Mutating a Minibinder Against Photosystem II Extrinsic Protein V

The target was the eukaryotic photosystem II extrinsic protein V: MTERVFISEDVFFSIPKILIYLNRSLTDSIRTVKLSENNDKAIITPNELGRGKVLFAKTCSACHTGGITKTNPNIGLALSTLKNAIPERDNVVNLVQYMKYPTAYDGTFTLNETHPNTTFAVFFPSMRTLTEKDLYSIAGYILVQAQVLGEKWGGGKVYY

The starting binder, a 77-residue miniprotein, was: PSQEILRQIAEIILIIYAIIDVEDDELDDLIEKIMEKDEEDVEDLIRALELLLKAAEDQGNSEIAEILRKLISYLKQ

Computed backbone of the complex, before any changes:
């Protein structure tokens, strides 16, 4: 099943061919994530990924570097952890919703005063400039990272 | 190189930037410029590729490093 990812000598002299190969290898599988609870898919664009990483580093990484949650290590950003939340968070729509209206992991109460969000942005200055497109990019980045890094993102070997 | 080719290289830069473990203020600034501009600046792309190459080499990611070297060589020809 494994495709050859790195470029062979035969492709070296043709940059357009290299670009076509890289777009096929880097595009469809690693950038496709769940859009919503109904299993629709979204493809996160290169621009959304770049923006998502920059914004994640500025806004989220104080607590969530590497996909963990420093303030509550049991509830990180690994894909399985996101999937088991109520409502589930392993999709773009619900992650965007969470960043507007955060809730406890079991969904039973709001966290608007304790977790950074755009609704109570006066308490969270780093959230005050984030647009809907920015939240989409952050959510896309989180999900792509969870897929690419697997266990190394959020749910991996924290004791090592 | 045409702007279409430069745009494709810019998209590759954004994807590699997102998936490798790199934090660099100069790279972050270049990434923001690449995301905001309608036309690609070759010197900005080369510098971003060089910063990504250093990170890939430091991490032992020889497949990504080789791709980055080929792209840099192409742009400097």
């Amino acid at each position: 099943m494994t495709e050859r990812v790195f470029i062979s000598e035969d492709v070296f002299f043709s940059i357009p061919k290299i670009l076509i190969y890289l777009n096929r290898s880097l595009t469809d599988s690693i950038r496709t994530v769940k859009l919503s609870e109904n299993n629709d898919k979204a493809i996160i664009t290169p621009n959304e990924l770049g923006r998502g990483k920059v914004l994640f580093a500025k806004t989220c990484s104080a607590c969530h570097t590497g996909g963990i949650t420093k303030t509550n290590p049991n509830i990180g950003l690994a894909l399985s952890t996101l999937k088991n939340a109520i409502p589930e968070r392993d999709n773009v729509v619900n992650l965007v919703q969470y960043m507007k209206y955060p809730t406890a992991y079991d969904g039973t109460f709001t966290l608007n005063e304790t977790h950074p969000n755009t609704t109570f942005a006066v308490f969270f200055p780093s959230m005050r400039t984030l647009t809907e497109k920015d939240l989409y990019s952050i959510a896309g980045y989180i999900l792509v990272q969870a897929q690419v890094l697997g266990e190394k993102w959020g749910g991996g070997k924290v004791y090592y | 190189p045409s702007q279409e080719i430069l745009r494709q290289i810019a998209e590759i830069i954004l994807i590699i930037y997102a998936i490798i473990d790199v934090e660099d203020d100069e790279l972050d600034d270049l990434i923001e410029k690449i995301m905001e501009k309608d036309e690609e600046d070759v010197e900005d792309l080369i510098r971003a590729l060089e910063l990504l190459l250093k990170a890939a080499e430091d991490q032992g990611n020889s497949e990504i490093a080789e791709i980055l070297r080929k792209l840099i060589s192409y742009l400097k020809q």

All structures and effects reported here came from computational prediction, not measurement.

The first variant, p.Gln8Arg/p.Glu11Arg/p.Tyr74Phe, replaced binder residues that grazed target Leu19, packed on target Pro46 and lay against target Ile15, respectively. One would have expected it to bind far more weakly than its parent, the starting design. The binder shifted, and of the three new residues only Arg11 held a steady contact, with Pro46. Added positive charge on the first helix may have contributed.

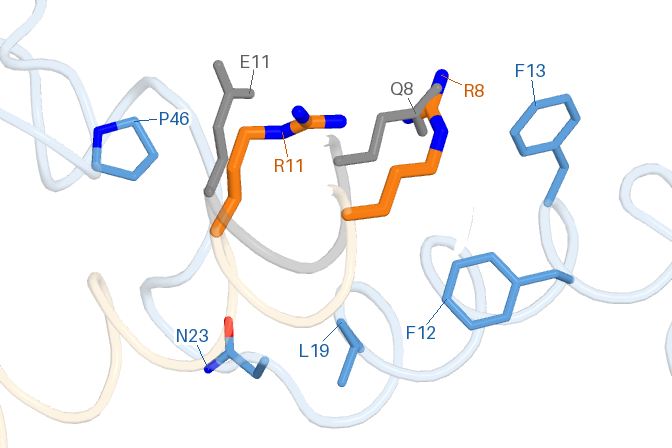
Mutations p.Gln8Arg/p.Glu11Arg near target Leu19, Asn23 and Pro46, with old side chains in gray, new ones in orange and target residues in blue. Each close-up shows one of several predicted models, with close polar atoms joined by dashes; the discussion ignores those that don't recur across predictions.

In p.Leu14Met/p.Ala18Asp/p.Ile19Lys, binder Leu14 had rested on target Pro46 and Asn47, Ala18 on target Leu49 and Tyr141, and Ile19 on target Val148. Predicted binding dropped steeply, and no reliable complex emerged. Two charges now faced largely nonpolar partners, which would probably repay little of the cost of shedding water.

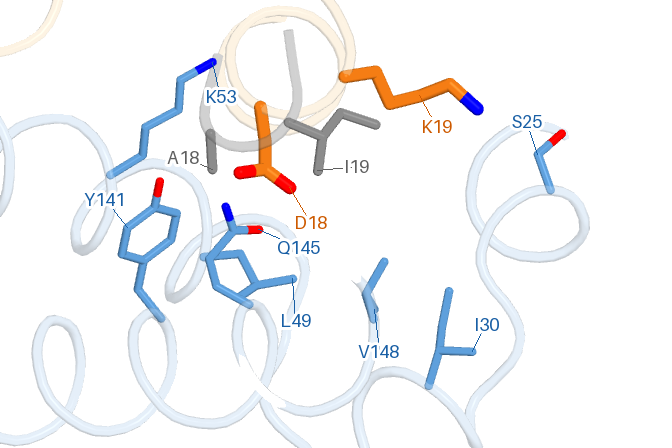
Mutations p.Ala18Asp/p.Ile19Lys near target Leu49, Tyr141 and Val148.

Next came p.Ile15Arg/p.Val22Ile/p.Lys70Glu. Binder Ile15 had packed on target Leu26, Arg31 and Pro46, Val22 had formed a backbone hydrogen bond with target Lys53, and Lys70 had brushed target Ile15 and Ile18. With these mutations, modelled binding weakened greatly. The binder docked differently, with Arg15 salt-bridged to target Glu3 and Glu70 hydrogen-bonded to target Ser14, while Ile22 only grazed Lys53. The new polar pairs apparently could not replace the original fit.

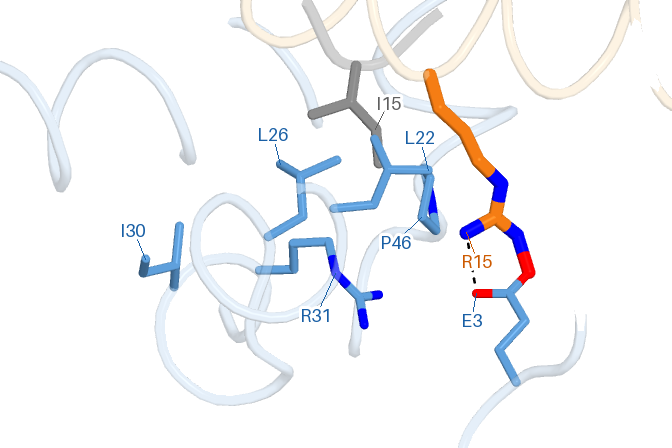
Mutation p.Ile15Arg with target Glu3, Leu22, Leu26 and Pro46.

The variant p.Ile12Met/p.Ala18Asp/p.Ile20Leu altered the binder's contacts with target Leu22, with target Leu49 and Tyr141, and with target Lys53, respectively. It was predicted to be highly detrimental, and the binder's placement became uncertain. Since the other two mutations were conservative, suspicion fell on Asp18.

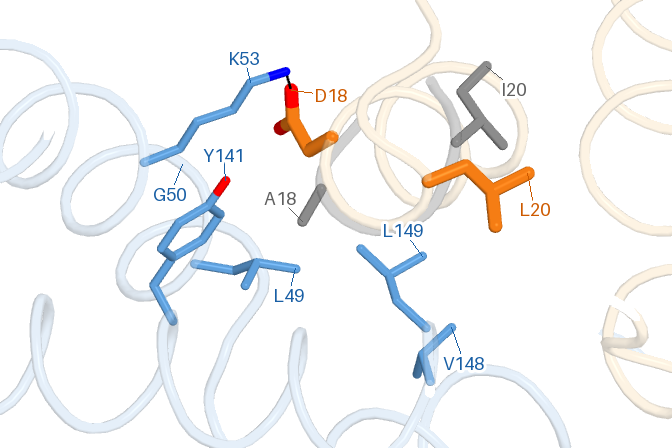
Mutations p.Ala18Asp/p.Ile20Leu near target Leu49, Lys53 and Tyr141.

In p.Tyr17Trp/p.Ile20Met/p.Lys70Ala, binder Tyr17 had lain across target Gly50, Lys53 and Val54. Both it and Ile20 had made backbone hydrogen bonds with Lys53, and Lys70 had skimmed target Ile15 and Ile18. This variant was expected to bind more tightly, and it became the parent. All three positions kept their partners, although elsewhere the binder lost its packing on target Tyr141 and Arg51 and a salt bridge to target Lys58. The broader tryptophan ring may have better covered the surface left open by Gly50, but no single mutation could be credited.

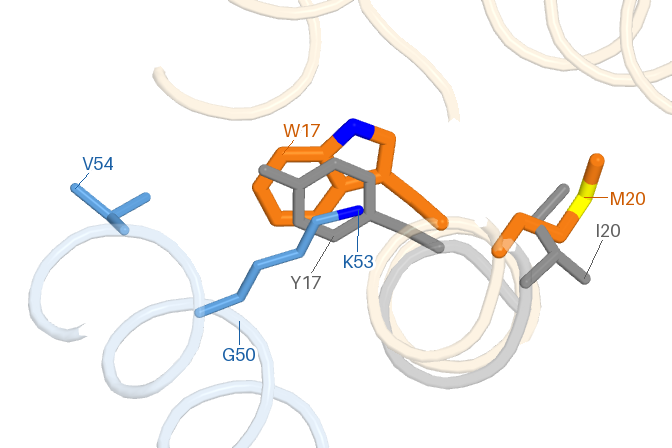
Mutations p.Tyr17Trp/p.Ile20Met beside target Gly50, Lys53 and Val54.

The new parent was given p.Gln8Asn/p.Ile15Tyr/p.Met35Val. Binder Gln8 had no steady partner, Ile15 sat among target Leu26, Arg31, Pro46 and Leu49, and Met35 rested on target Gly50. Computed binding fell sharply, leaving no dependable docking position. Tyrosine may have been too bulky for its site, and valine too short to reach Gly50.

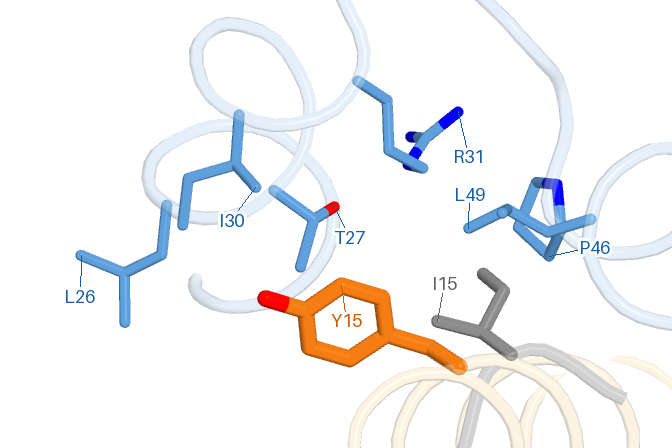
Mutation p.Ile15Tyr among target Leu26, Arg31, Pro46 and Leu49.

Of the binder residues replaced in p.Gln8His/p.Ala18Gln/p.Glu63Tyr, only Ala18 had a steady contact, with target Leu49. Predicted binding weakened severely, and the complex could not be modelled with confidence. A long polar side chain in place of a methyl group at position 18 was the likeliest cause.

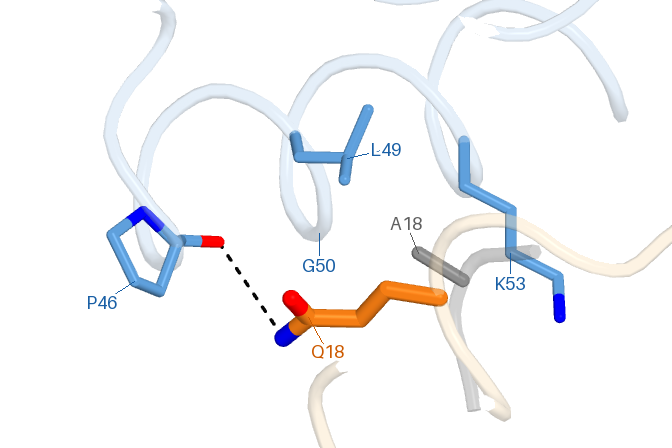
Mutation p.Ala18Gln near target Leu49, Gly50 and Lys53.

The variant p.Ile15Ala/p.Ala18Gly/p.Tyr74Trp trimmed the two binder residues touching target Leu49 and enlarged the one lying on target Ile15. Relative to the parent, it was predicted to be detrimental. Trp74 kept its partner, but Ala15 retained only target Pro46, and Gly18 merely brushed its surroundings. Lost nonpolar packing and glycine's poor helix propensity were plausible causes.

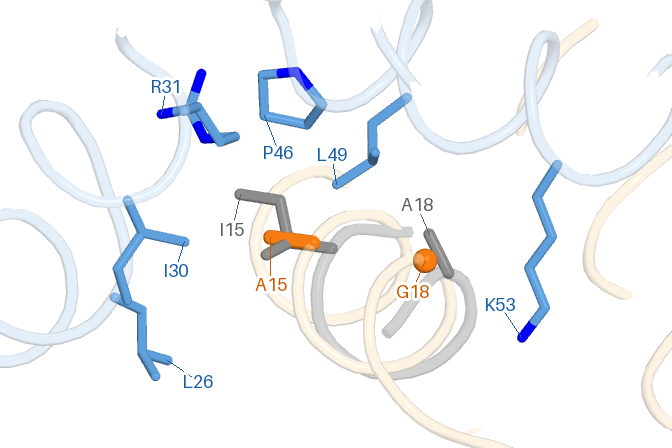
Mutations p.Ile15Ala/p.Ala18Gly near target Leu26, Pro46 and Leu49.

The single mutation p.Glu11Ile replaced a binder glutamate that packed on target Pro46. One would have expected much weaker binding than the parent's. Ile11 still met Pro46, but binder Leu14 lost its contact with target Asn47. The branched side chain may have disturbed the seating of the helix, or the negative charge may have been missed.

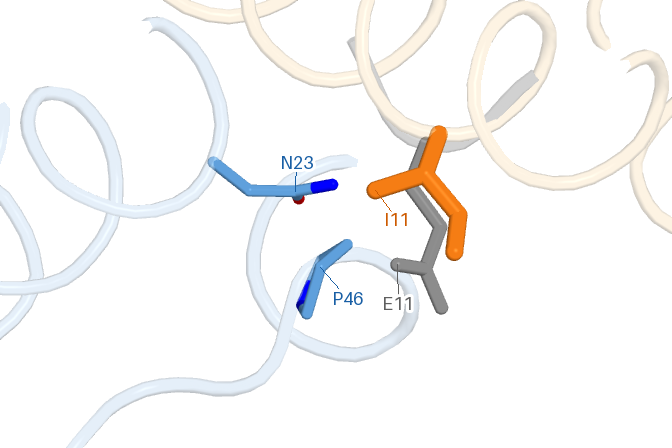
Mutation p.Glu11Ile with target Asn23 and Pro46.

With p.Ile12Asp, a charge replaced the binder side chain resting on target Leu22. Predicted binding stayed about level, and the parent was retained. Asp12 only skimmed target Leu22, Asn23, Leu26 and Thr27, suggesting an edge position where the charge could stay hydrated and the original packing mattered little.

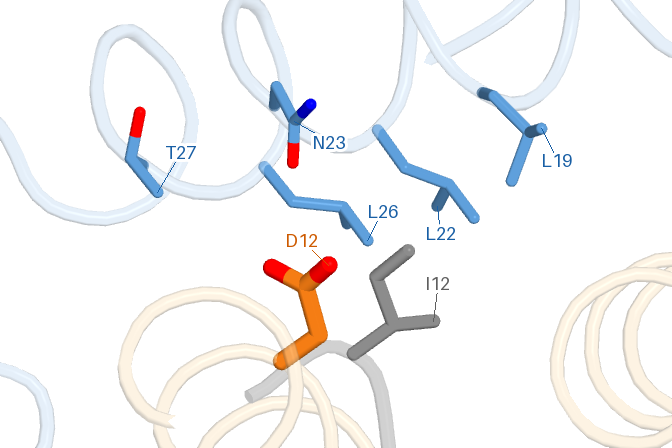
Mutation p.Ile12Asp near target Leu22, Asn23, Leu26 and Thr27.

On its own, p.Ile15Arg replaced the binder isoleucine lodged among target Leu26, Arg31, Pro46 and Leu49. Modelled binding weakened drastically, with no credible bound arrangement. A long, positively charged side chain probably suited neither the nonpolar residues nor the like charge of Arg31.

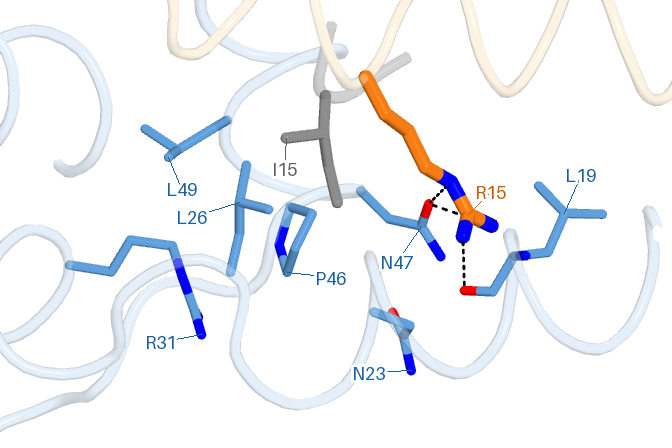
Mutation p.Ile15Arg near target Leu26, Arg31, Pro46 and Leu49.

The mutation p.Glu11Lys reversed the charge of the binder residue lying on target Pro46. It was predicted to be detrimental, though less so than isoleucine there. Lys11 still packed on Pro46, so the contacts did not explain the loss.

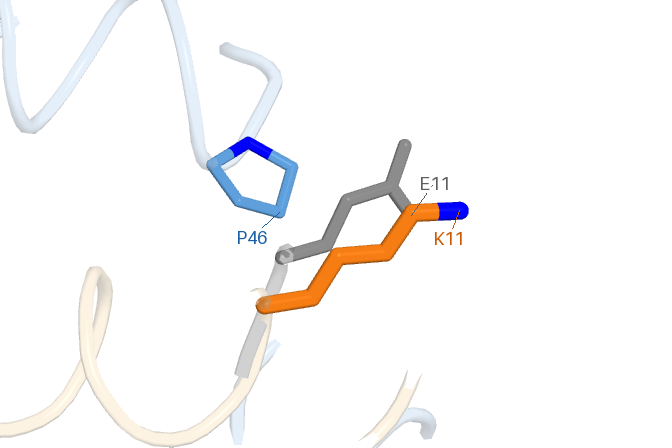
Mutation p.Glu11Lys against target Pro46.

In p.Ile9Met/p.Glu11Asp/p.Leu14Phe, binder Ile9 had grazed target Leu19, while Glu11 and Leu14 had shared target Pro46, with Leu14 also touching target Asn47. The variant was expected to bind far more weakly. Asp11 and Phe14 kept those partners, Met9 packed on Leu19, and binder Glu32 reached target Val54, but the binder shifted. A shorter acid beside a bulkier ring may have fitted Pro46 poorly.

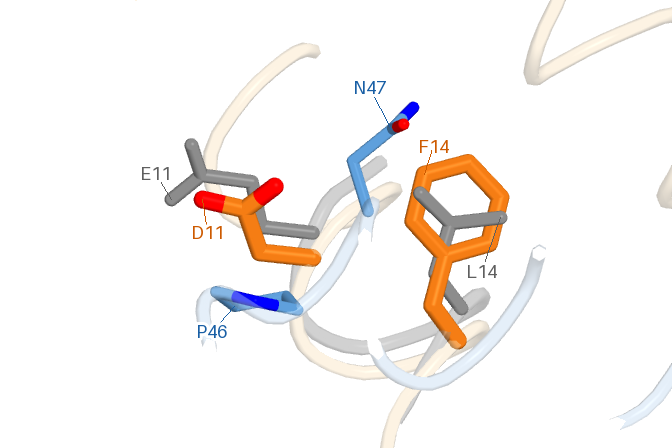
Mutations p.Glu11Asp/p.Leu14Phe against target Pro46 and Asn47.

Then p.Ala18Asp was tested alone, at the binder position facing target Leu49. Computed binding plunged, and no trustworthy complex formed. This mutation was thus sufficient for a large predicted loss in this parent, probably because it pressed a carboxylate against a close nonpolar surface.

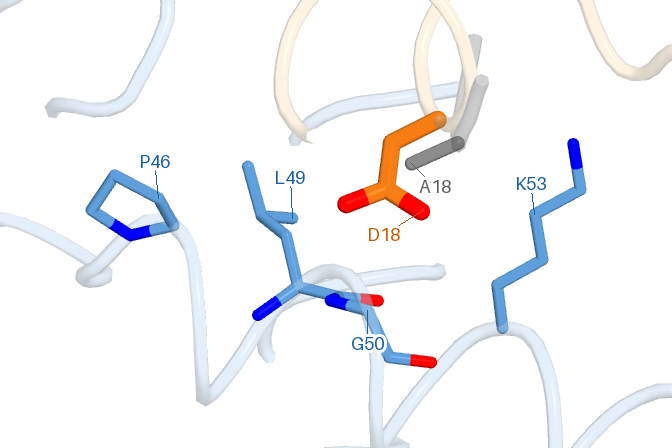
Mutation p.Ala18Asp near target Pro46, Leu49 and Lys53.

The variant p.Trp17Asp/p.Glu66Ser/p.Tyr74Phe replaced the binder ring covering target Gly50, Lys53 and Val54, a glutamate with no steady partner, and the tyrosine on target Ile15. Predicted binding weakened greatly. Phe74 kept its contact and Asp17 gained a salt bridge to Lys53, but the packing on Gly50 and Val54 vanished, as did binder Met20's hydrogen bond. Neither the ion pair nor new contacts with target Leu19 and Gln145 seemed to make up for the ring.

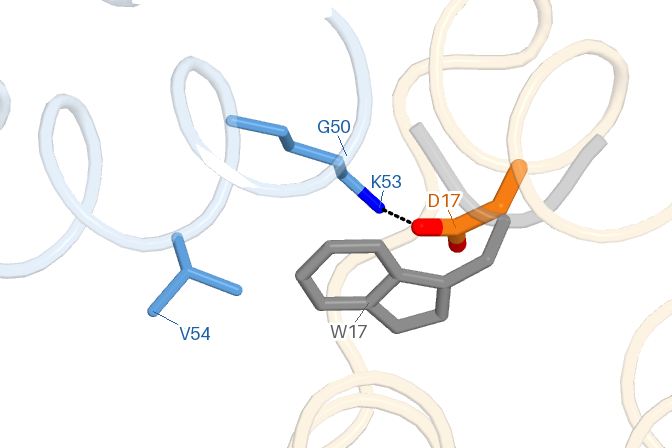
Mutation p.Trp17Asp beside target Gly50, Lys53 and Val54.

In p.Ile15Thr/p.Trp17Phe/p.Tyr74Phe, binder Ile15 had occupied the site around target Leu26 and Pro46, Trp17 had covered target Gly50, Lys53 and Val54, and Tyr74 had touched target Ile15. The combination was predicted to be detrimental. Both phenylalanines kept their partners, and several contacts of the starting design returned, including the salt bridge to target Lys58. Thr15, however, held only Leu26, making this smaller, more polar residue the main suspect.

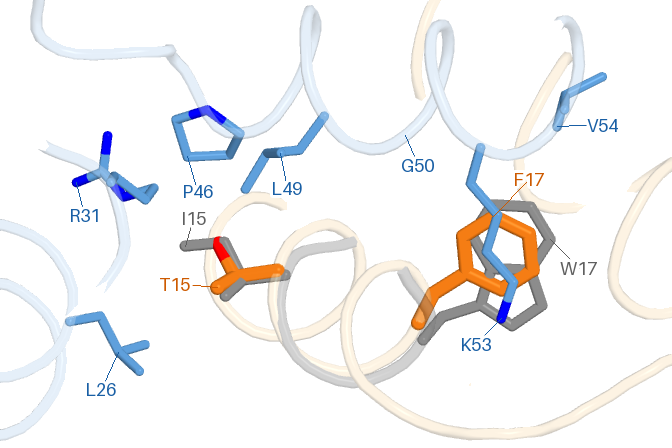
Mutations p.Ile15Thr/p.Trp17Phe with target Leu26, Pro46, Gly50, Lys53 and Val54.

The variant p.Ile15Leu/p.Ala70Phe/p.Leu71Val changed the same binder isoleucine, an alanine grazing target Ile15 and Ile18, and a leucine packed on target Leu19. One would have expected much weaker binding. Leu15 traded target Pro46 and Leu49 for Thr27 and Ile30, Phe70 packed on Ile15 and Ile18, and Val71 lost its contact. Side-chain shape may have mattered at position 15, although changes on the fourth helix could equally have been responsible.

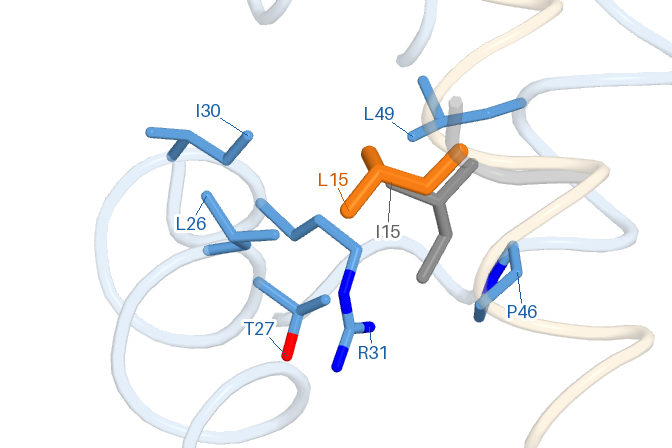
Mutation p.Ile15Leu among target Leu26, Thr27, Ile30, Arg31, Pro46 and Leu49.

In p.Leu14His/p.Ala18Phe/p.Met20Glu, the original binder residues had met target Pro46 and Asn47, target Leu49, and target Lys53, respectively. Modelled binding dropped steeply, and the docking was left unresolved. Phenylalanine may have overfilled the space at position 18, though two nonpolar residues had also become polar.

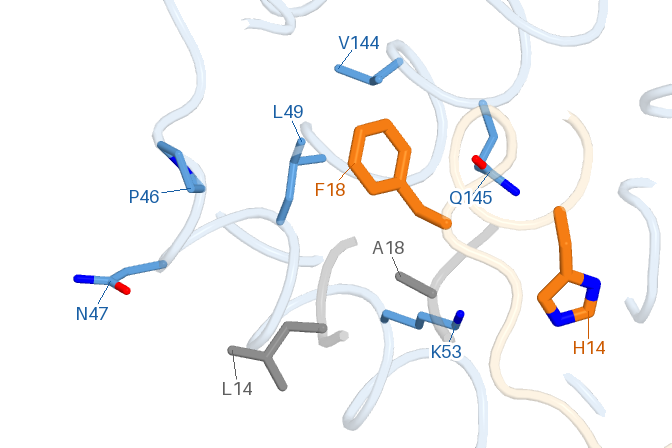
Mutations p.Leu14His/p.Ala18Phe near target Pro46, Asn47 and Leu49.

The mutation p.Ala70Val slightly enlarged the binder residue that skimmed target Ile15 and Ile18. With it, predicted binding improved, and the variant became the parent. Val70 only grazed target Ile15, so the contacts offered no clear explanation. A small gain in nonpolar bulk may have steadied this edge of the interface.

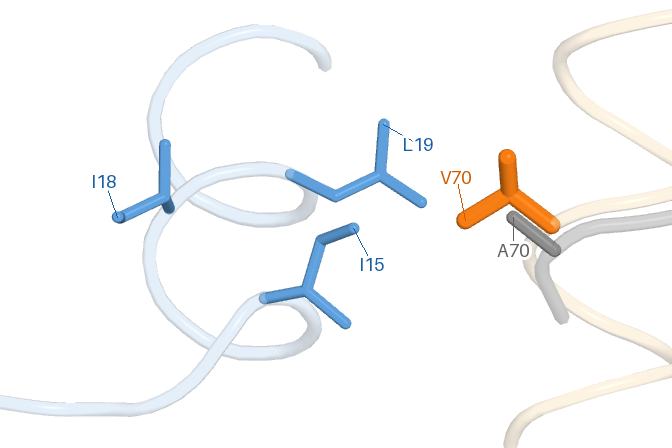
Mutation p.Ala70Val near target Ile15, Ile18 and Leu19.

The best design overall carried p.Tyr17Trp/p.Ile20Met/p.Lys70Val. It had a confidently modelled interface and was predicted to bind more tightly than the starting design.

Its sequence was: PSQEILRQIAEIILIIWAIMDVEDDELDDLIEKIMEKDEEDVEDLIRALELLLKAAEDQGNSEIAEILRVLISYLKQ

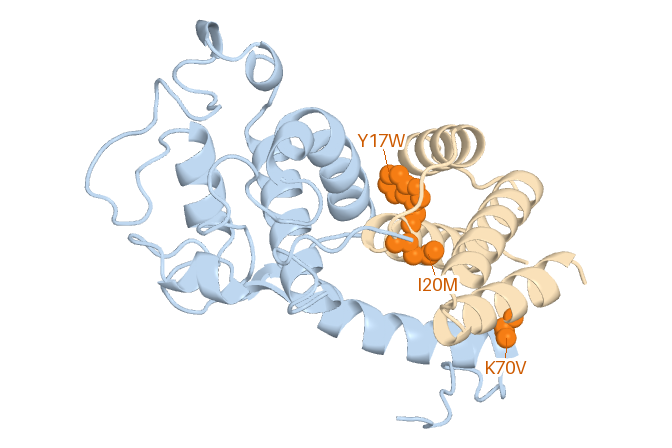
The final complex, with the target in pale blue, the binder in pale orange and side chains that differ from the start as orange spheres.

The predictions favored a binder whose first helix fitted closely along the target from Pro46 to Val54. They preferred isoleucine at binder position 15, against target Arg31, Pro46 and Leu49, and alanine at 18, against Leu49. Position 17 appeared to need a broad aromatic ring over target Gly50, Lys53 and Val54, and both Trp17 and Met20 made backbone hydrogen bonds with Lys53. Glutamate at 11, on Pro46, outperformed lysine and isoleucine. Binder Leu14 on target Pro46 and Asn47, Ile19 on target Val148, and Met35 on Asn47 and Gly50 completed the interface, though none was tested alone. At the margins, valine was favored over alanine at position 70, and position 12 tolerated aspartate.

The predictions most clearly disfavored arginine at binder position 15 and aspartate at 18. Variants combining several mutations also argued against resizing either residue or exchanging the ring at 17 for a salt bridge. On this target, close nonpolar packing appeared to count for more than added ion pairs.